A surface that mixes charged and nonpolar side chains poses a double problem: a binder must cover the nonpolar groups while giving any polar group it buries a partner in place of water. The phage tail assembly chaperone (TAC) from Bacillaceae presents such a site, built from helices and a loop.

Target sequence: MQIILKEKNQDGERQEKIYTTGHVSGFYFRKVNEFDETIDYSDIDVEQMDTLVGFVCDVFDNQFDTNQFYDGIPSHEVISSITDVFVYVRTGKTPKELDKEKQEAEEGNETGKQ

The starting design is a helical minibinder of 71 residues: NSANLEFPKLLSLIFFYLPWLLRKGRRAGKTLEEVIDDVVSSVLSKFYGTDDPEDVDYAREVARFVWDVLQ

Predicted structure:
Amino acid sequence: MQIILKEKNQDGERQEKIYTTGHVSGFYFRKVNEFDETIDYSDIDVEQMDTLVGFVCDVFDNQFDTNQFYDGIPSHEVISSITDVFVYVRTGKTPKELDKEKQEAEEGNETGKQ
Amino acid sequence: NSANLEFPKLLSLIFFYLPWLLRKGRRAGKTLEEVIDDVVSSVLSKFYGTDDPEDVDYAREVARFVWDVLQ
């Protein structure tokens, strides 16, 4: 699984940096279930958002911290980055991988989707 | 399906909400169908601003796919 952060270089210009993780610890799966018990996902405050972002950092072995994440992530991708990590931790697959699997299953039907 | 409801994003949001709303729904005595309706309504309202029946039907299809994967 990958996250792309737009980080400032020495010249102050934004450059994309790709972070990769492949290990999904059972510790992360346990933590996701704990969040499901303790966080109201319909009303996430700043402290809870920082907690969820901190979890994203943990899944990526803290190759970036919460400040680097918030600075480097486009604002409209904050929520999707969190939810994509949850998919990956729960299933071992990204949303795009699950999309491809679903599309391949549908293409195996000679009548297509109907 | 609806081009406004990109499958990877919609799937990701439903994967986030469905396990949480299942826990709450079971405590409230809701059926799976009632929970799926709650997830779909919440996700479409909050992130897409739509109640179009075609969008609802598609999001239900995605929610059932998510349920199948979670088993």
């Amino acid at each position: 699984m990958q996250i792309i952060l737009k980080e400032k270089n020495q010249d102050g210009e934004r450059q994309e940096k790709i972070y990769t993780t492949g290990h999904v610890s059972g510790f992360y799966f346990r933590k996701v279930n704990e969040f499901d018990e303790t966080i109201d996902y319909s009303d996430i405050d700043v402290e809870q958002m920082d907690t969820l972002v901190g979890f994203v950092c943990d899944v990526f072995d803290n190759q970036f911290d919460t400040n680097q994440f918030y600075d480097g992530i486009p604002s409209h991708e904050v929520i999707s980055s969190i939810t994509d990590v949850f998919v990956y931790v729960r299933t071992g697959k990204t949303p795009k991988e699950l999309d491809k699997e679903k599309q391949e299953a549908e293409e195996g039907n000679e009548t297509g989707k109907q | 399906n609806s081009a406004n409801l990109e499958f990877p994003k919609l799937l990701s949001l439903i994967f986030f909400y469905l396990p949480w709303l299942l826990r709450k729904g079971r405590r409230a005595g809701k059926t799976l169908e009632e929970v799926i309706d709650d997830v779909v309504s919440s996700v479409l309202s909050k992130f897409y601003g739509t109640d179009d029946p075609e969008d609802v039907d598609y999001a239900r299809e995605v929610a059932r796919f998510v349920w199948d994967v979670l088993q």

All structures here, and every gain, loss or tie, come from computation rather than measurement. The binder's first helix makes most of the contacts, running from Phe7, beside target Asp99 and Lys102, to Arg27, beside target Glu37. Edits always refer to the binder, and each design is compared with its parent, the best design so far.

Phe15Val/Phe47Tyr ranks higher than the starting design. Phe15 lay against target Val87, Arg90, Thr91 and Leu98; the smaller valine keeps Val87 and hydrogen-bonds to Arg90 through its backbone. Binder Val69 and Leu70 now reach this patch, perhaps because the ring's removal lets the third helix approach, although Ser12 loses some hydrogen bonds. Tyr47 touches target Ile79, as Phe47 did. Both edits are kept.

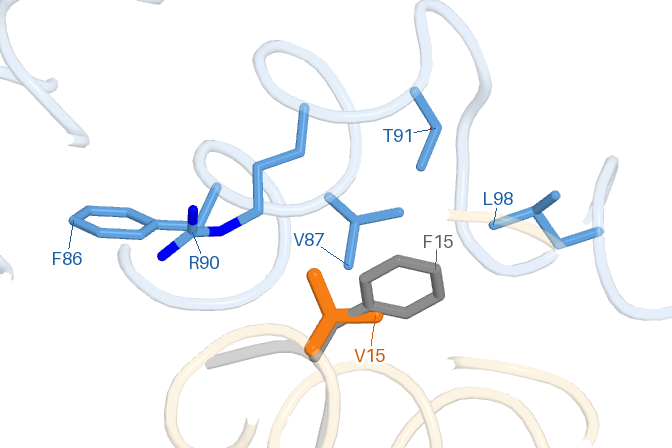
Phe15Val near target Val87, Arg90, Thr91 and Leu98, with the old side chain gray, the new one orange and target residues blue. Dashes in these pictures mark polar contacts in a single prediction; only those that persist from model to model count as bonds in the text.

Ser12Phe/Val15Ile ranks far lower. In the parent, Ser12 sits against target Thr83 and hydrogen-bonds to Asp84. The variant cannot be placed reliably on the target, so crowding of this polar spot by a phenyl ring is only a plausible explanation.

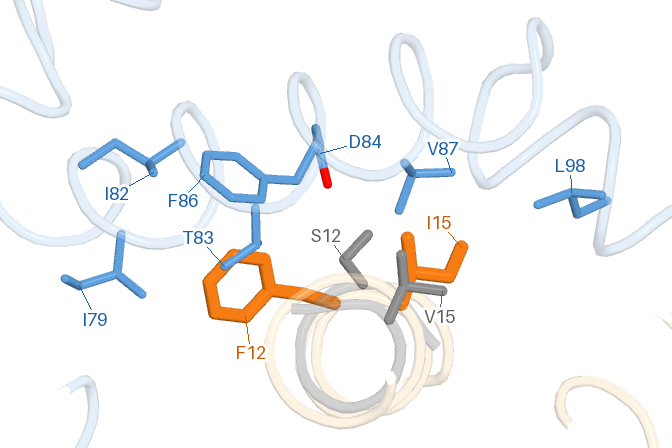
Ser12Phe/Val15Ile laid onto the parent's pose, near target Thr83, Asp84 and Val87.

Val66Ala/Trp67Tyr is predicted to boost binding. Neither third-helix position holds a steady contact with the target, before or after. Binder Ser12 regains hydrogen bonds to target Thr83 and Asp84, while Leu11 slips off target Val87 and Pro95. The effect may be indirect, through the packing of the binder's own helices. This design becomes the parent.

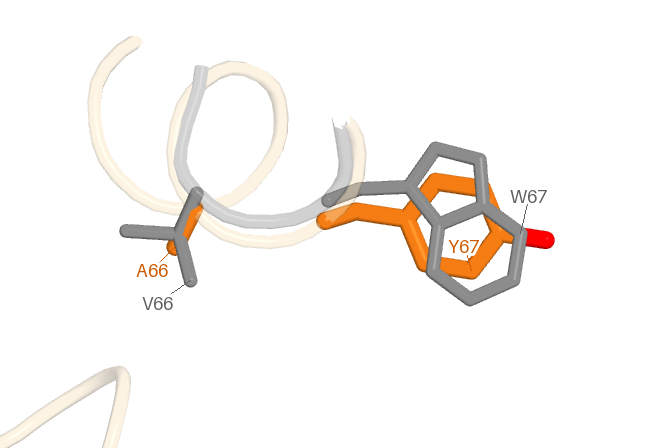
Val66Ala/Trp67Tyr, with no target residue close enough to be drawn.

With Leu11Ile/Ser12Asn, the design ranks lower. Ile11 adds contact with target Pro95. Asn12 still hydrogen-bonds to target Thr83 and Asp84, but no longer to their backbone, which the shorter serine may be better sized to engage. Binder Tyr17 also loses its bond to target Tyr41.

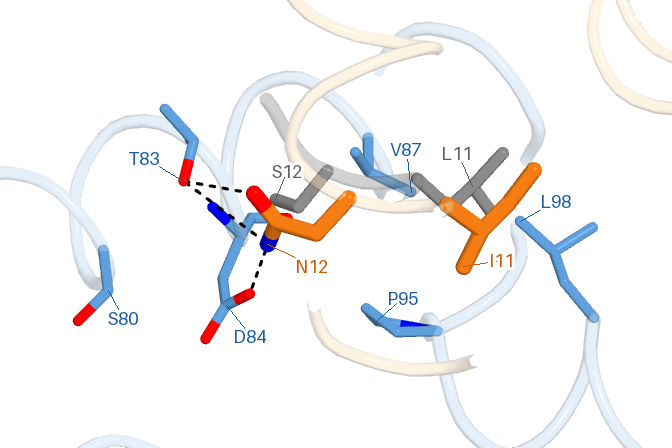
Leu11Ile/Ser12Asn beside target Thr83, Asp84, Pro95 and Leu98.

Leu13Glu/Phe16Tyr is predicted to diminish binding sharply. Phe16 fits among target Tyr41, Ile44, Ile82, Thr83 and Phe86, a largely nonpolar pocket. Tyr16 gains a hydrogen bond to the Tyr41 backbone but trades Ile82 and Phe86 for Ile79, suggesting that the hydroxyl displaces the ring. Glu13 loses leucine's faint contact with the target.

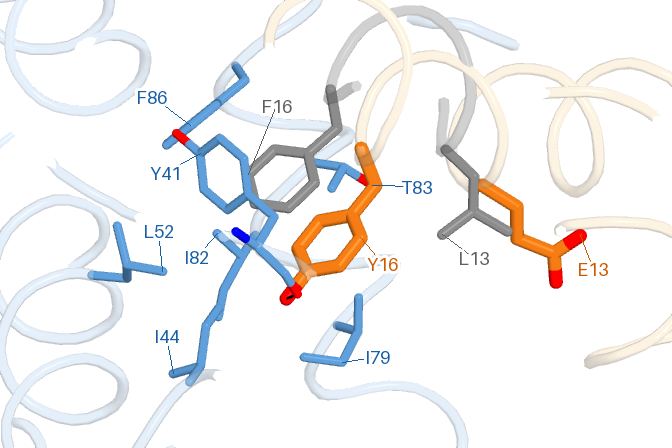
Leu13Glu/Phe16Tyr among target Tyr41, Ile44, Ile79 and Phe86.

Phe16Leu/Lys46Arg ranks lower. Leucine retains target Tyr41, Thr83 and Phe86 but misses Ile44 and Ile82, so it probably fills the pocket less well. Arg46 bonds to the backbone of target Ser42 just as lysine did, while binder Ser12 loses its bonds to the target's backbone.

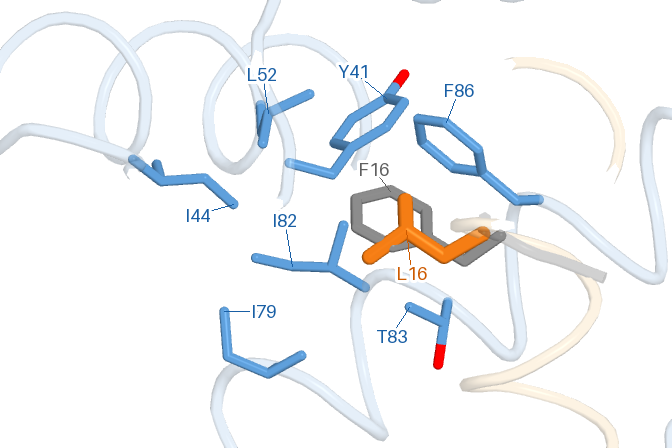
Phe16Leu with target Tyr41, Ile44, Ile82, Thr83 and Phe86.

Pro8Arg/Leu11Val ranks higher. Arg8 preserves proline's contacts with target Pro95, Lys96 and Asp99 and adds a salt bridge to Asp99. Val11 touches target Pro95 as well as Leu98, and binder Phe7 now also reaches Leu98. Either charge pairing or closer nonpolar packing could account for the gain, and both edits are carried forward.

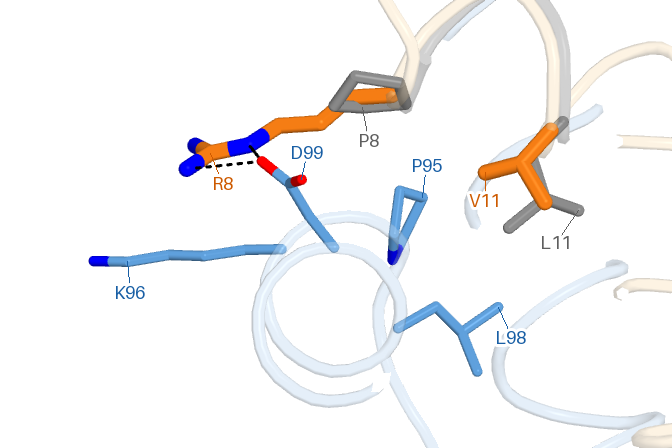
Pro8Arg/Leu11Val against target Pro95, Lys96, Leu98 and Asp99.

Arg8Glu/Val11Phe ranks far lower than this new parent. Reversing the charge removes the salt bridge to target Asp99 and probably introduces repulsion. Phe11 adds contact with target Val87, but its bulk may shift the helix, since neighboring Ser12 loses hydrogen bonds to target Thr83 and Asp84.

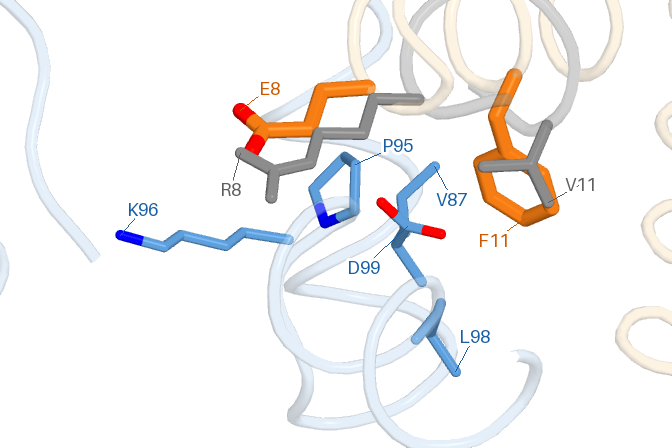
Arg8Glu/Val11Phe near target Val87, Pro95, Leu98 and Asp99.

Phe7Asp/Trp20Met is predicted to diminish binding greatly. Asp7 gives up the ring's contacts with target Leu98, Asp99 and Lys102 and places a negative charge near Asp99. Met20 still lies along target Asp36, Asp40 and Tyr41, but lacks the indole NH and loses the hydrogen bond to the Ile39 backbone. Either loss could matter.

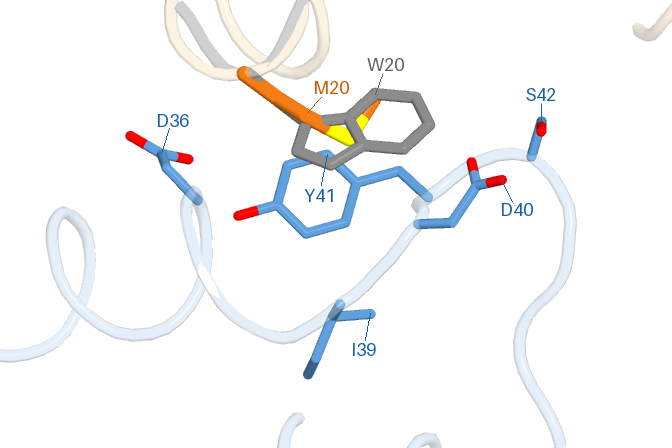
Trp20Met beside target Asp36, Ile39, Asp40, Tyr41 and Ser42.

The design carrying Arg8Lys/Arg23Glu ranks far lower. It yields no dependable model of the complex. In the parent, Arg23 forms salt bridges with target Asp36 and Glu37 and a hydrogen bond with Asn33. Glutamate facing that acidic patch is a likelier cause than the conservative lysine, though the two are not separated.

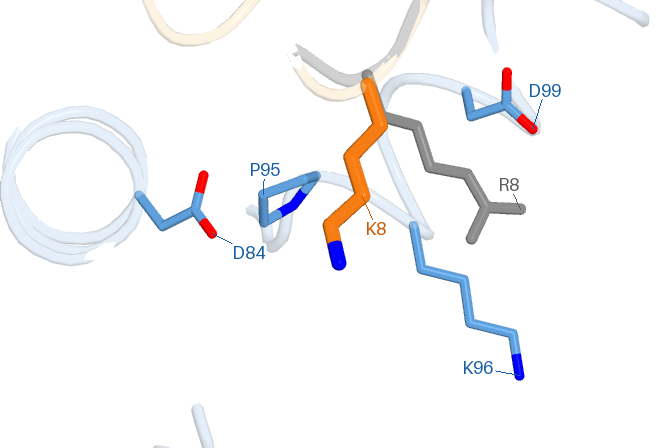
Arg8Lys with target Asp84, Pro95, Lys96 and Asp99.

Pro19Gly/Val56Arg ranks lower. Pro19 rests on target Arg90, which glycine only grazes, and the backbones of binder Val15 and Phe16 lose their hydrogen bonds to that arginine. Proline within a helix leaves nearby carbonyls without their usual partner, which may free them for Arg90. Position 56 makes no lasting contact in either form.

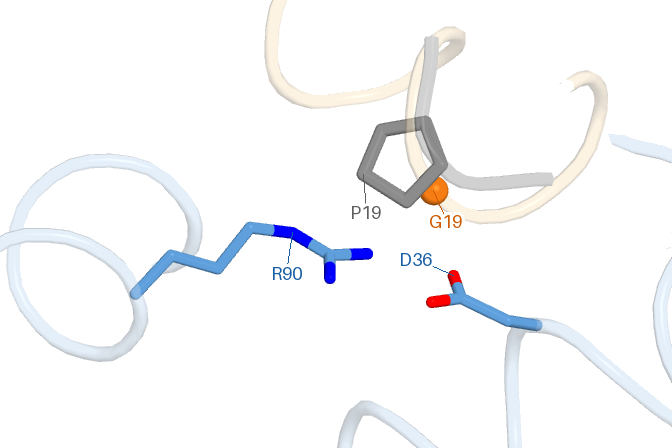
Pro19Gly near target Asp36 and Arg90.

Phe7Asn/Tyr47Asp is predicted to diminish binding. Asn7 merely brushes target Asp99 and Gln103, leaving Leu98 and Lys102 without the ring, and Asp47 loses a marginal contact with target Ile79. Binder Arg8 switches its salt bridge from target Asp99 to Asp84, suggesting that this end of the helix settles differently.

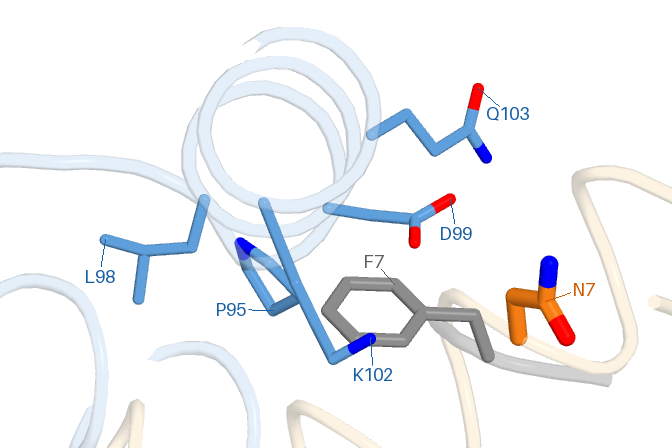
Phe7Asn beside target Leu98, Asp99, Lys102 and Gln103.

Phe16Tyr/Tyr17Trp ranks far lower. Both parent rings lean on target Tyr41, and Tyr17 hydrogen-bonds to its backbone. Enlarging them together may overcrowd the loop, but the variant's placement is too uncertain to show this.

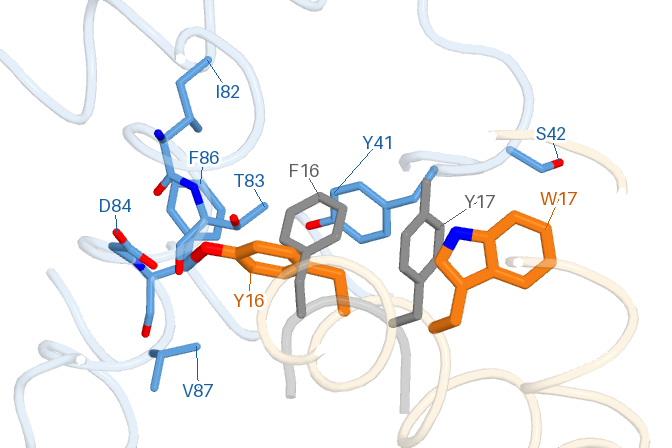
Phe16Tyr/Tyr17Trp with target Tyr41, Ser42, Thr83 and Phe86.

For Phe7Trp/Arg23Gly, predicted binding is greatly diminished. Trp7 keeps target Asp99 and Lys102 but loses Leu98. Gly23 forfeits all of arginine's interactions with target Asn33, Asp36 and Glu37, and glycine also tends to loosen a helix. The acidic patch may therefore need a positive partner, beyond simple freedom from repulsion.

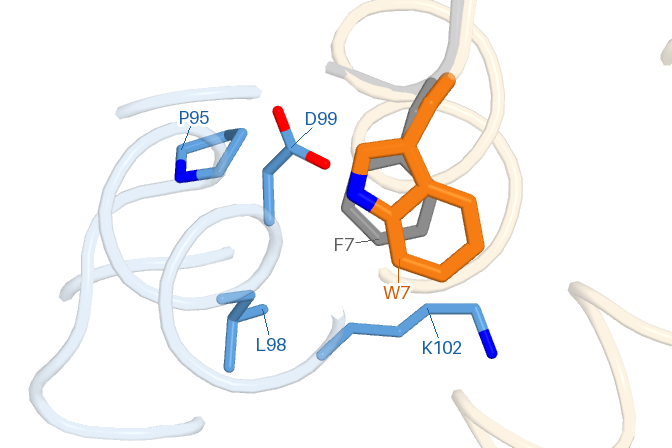
Phe7Trp near target Pro95, Leu98, Asp99 and Lys102.

Phe16Arg/Glu61Asp ranks far lower. No trustworthy binding geometry emerges, so any explanation rests on the parent. Arginine would bring a charge into the pocket formed by target Tyr41, Thr83 and Phe86, and the shorter aspartate might not sustain the salt bridge from Glu61 to target Lys102.

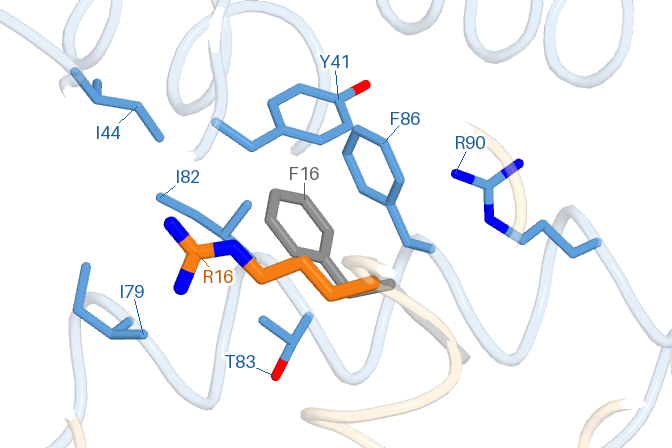
Phe16Arg laid onto the parent's pose, among target Tyr41, Thr83, Phe86 and Arg90.

Phe7Tyr/Leu13Ala is predicted to diminish binding markedly. Tyr7 retains only a glancing contact with target Asp99, and binder Arg8 loses its salt bridge there. Leu13 hardly reached target Ile79 and Thr83, but it may support the binder's fold in a way alanine cannot, so the added hydroxyl need not be the whole cause.

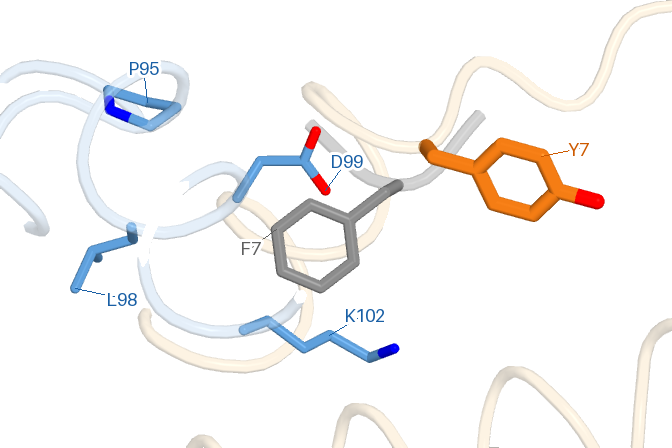
Phe7Tyr beside target Pro95, Leu98, Asp99 and Lys102.

Arg8Pro/Tyr17Phe ranks about level with the parent, which is retained. The salt bridge to target Asp99 and the hydrogen bond to the Tyr41 backbone disappear, yet Pro8 still meets target Pro95 and Asp99, and Phe17 still meets Tyr41. These polar links appear dispensable, hinting that Val11 contributed to the earlier gain.

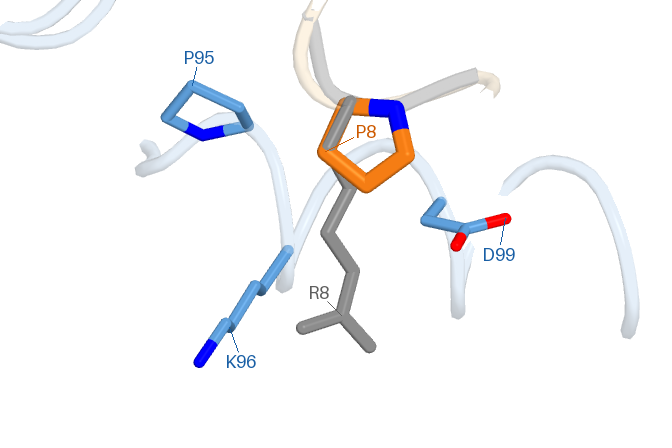
Arg8Pro with target Pro95, Lys96 and Asp99.

With Arg8Lys/Phe65Leu, the design ranks lower. Lys8 keeps arginine's packing without its salt bridge, a loss that the previous design tolerated. That points tentatively to Leu65, which touches target Lys102 but no longer Leu98. Binder Glu61 also loses its pairing with Lys102.

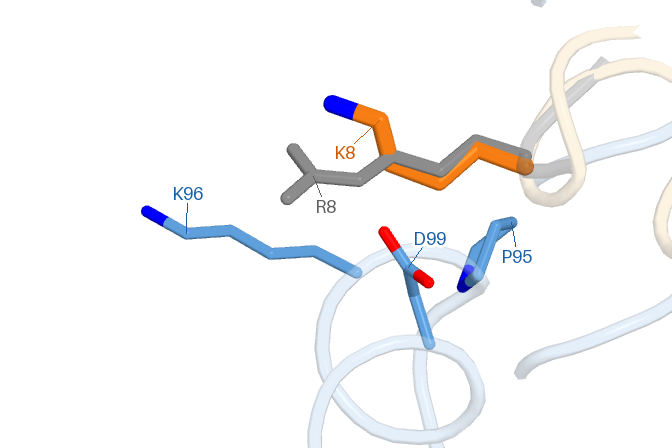
Arg8Lys near target Pro95, Lys96 and Asp99.

Phe16Met/Ala28Ser ranks far lower. Methionine touches target Tyr41, Thr83 and Phe86 as the ring did, but the backbone bond to Arg90 is lost, as are the bonds from binder Ser12 to Thr83. A flexible chain may seat the helix less firmly. Position 28 has no steady target contact, so contacts cannot explain any part it plays.

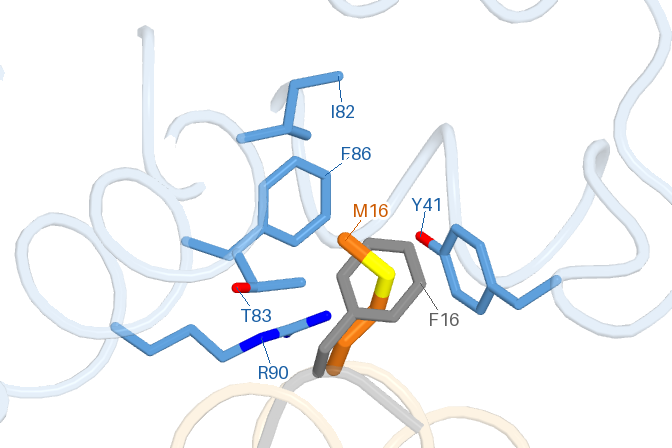
Phe16Met among target Tyr41, Ile82, Thr83, Phe86 and Arg90.

The best design overall is Pro8Arg/Leu11Val/Phe15Val/Phe47Tyr/Val66Ala/Trp67Tyr, which ranks far higher than the start and has a confidently predicted interface.

Final sequence: NSANLEFRKLVSLIVFYLPWLLRKGRRAGKTLEEVIDDVVSSVLSKYYGTDDPEDVDYAREVARFAYDVLQ

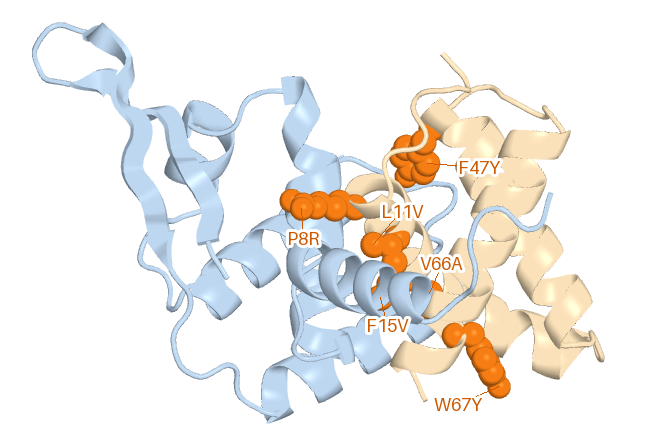
The final complex, with the target pale blue, the binder pale orange and side chains that differ from the start as orange spheres.

Because the edits come in pairs, preferences at single positions remain inferences. The predictions favor a first helix anchored by aromatic side chains: Phe16 among target Tyr41, Thr83 and Phe86, Phe7 across target Leu98, Asp99 and Lys102, and Trp20 along the target loop from Ile39 to Ser42. Alongside these, they favor a small hydroxyl at Ser12 for target Thr83 and Asp84, proline at 19 against target Arg90, and a positive Arg23 facing target Asp36 and Glu37.

Compact valines suit binder positions 11 and 15, with Phe65, Val69 and Leu70 of the third helix completing the nonpolar cover and Glu61 pairing with target Lys102. Binder position 8 appears to accept arginine or proline, and position 17 tyrosine or phenylalanine. The predictions disfavor replacing Phe7 or Phe16, even with close relatives, putting bulky rings at 11, 12 or 15, introducing glycine at 19 or 23, and turning acidic side chains toward the target's Asp36, Glu37 or Asp99.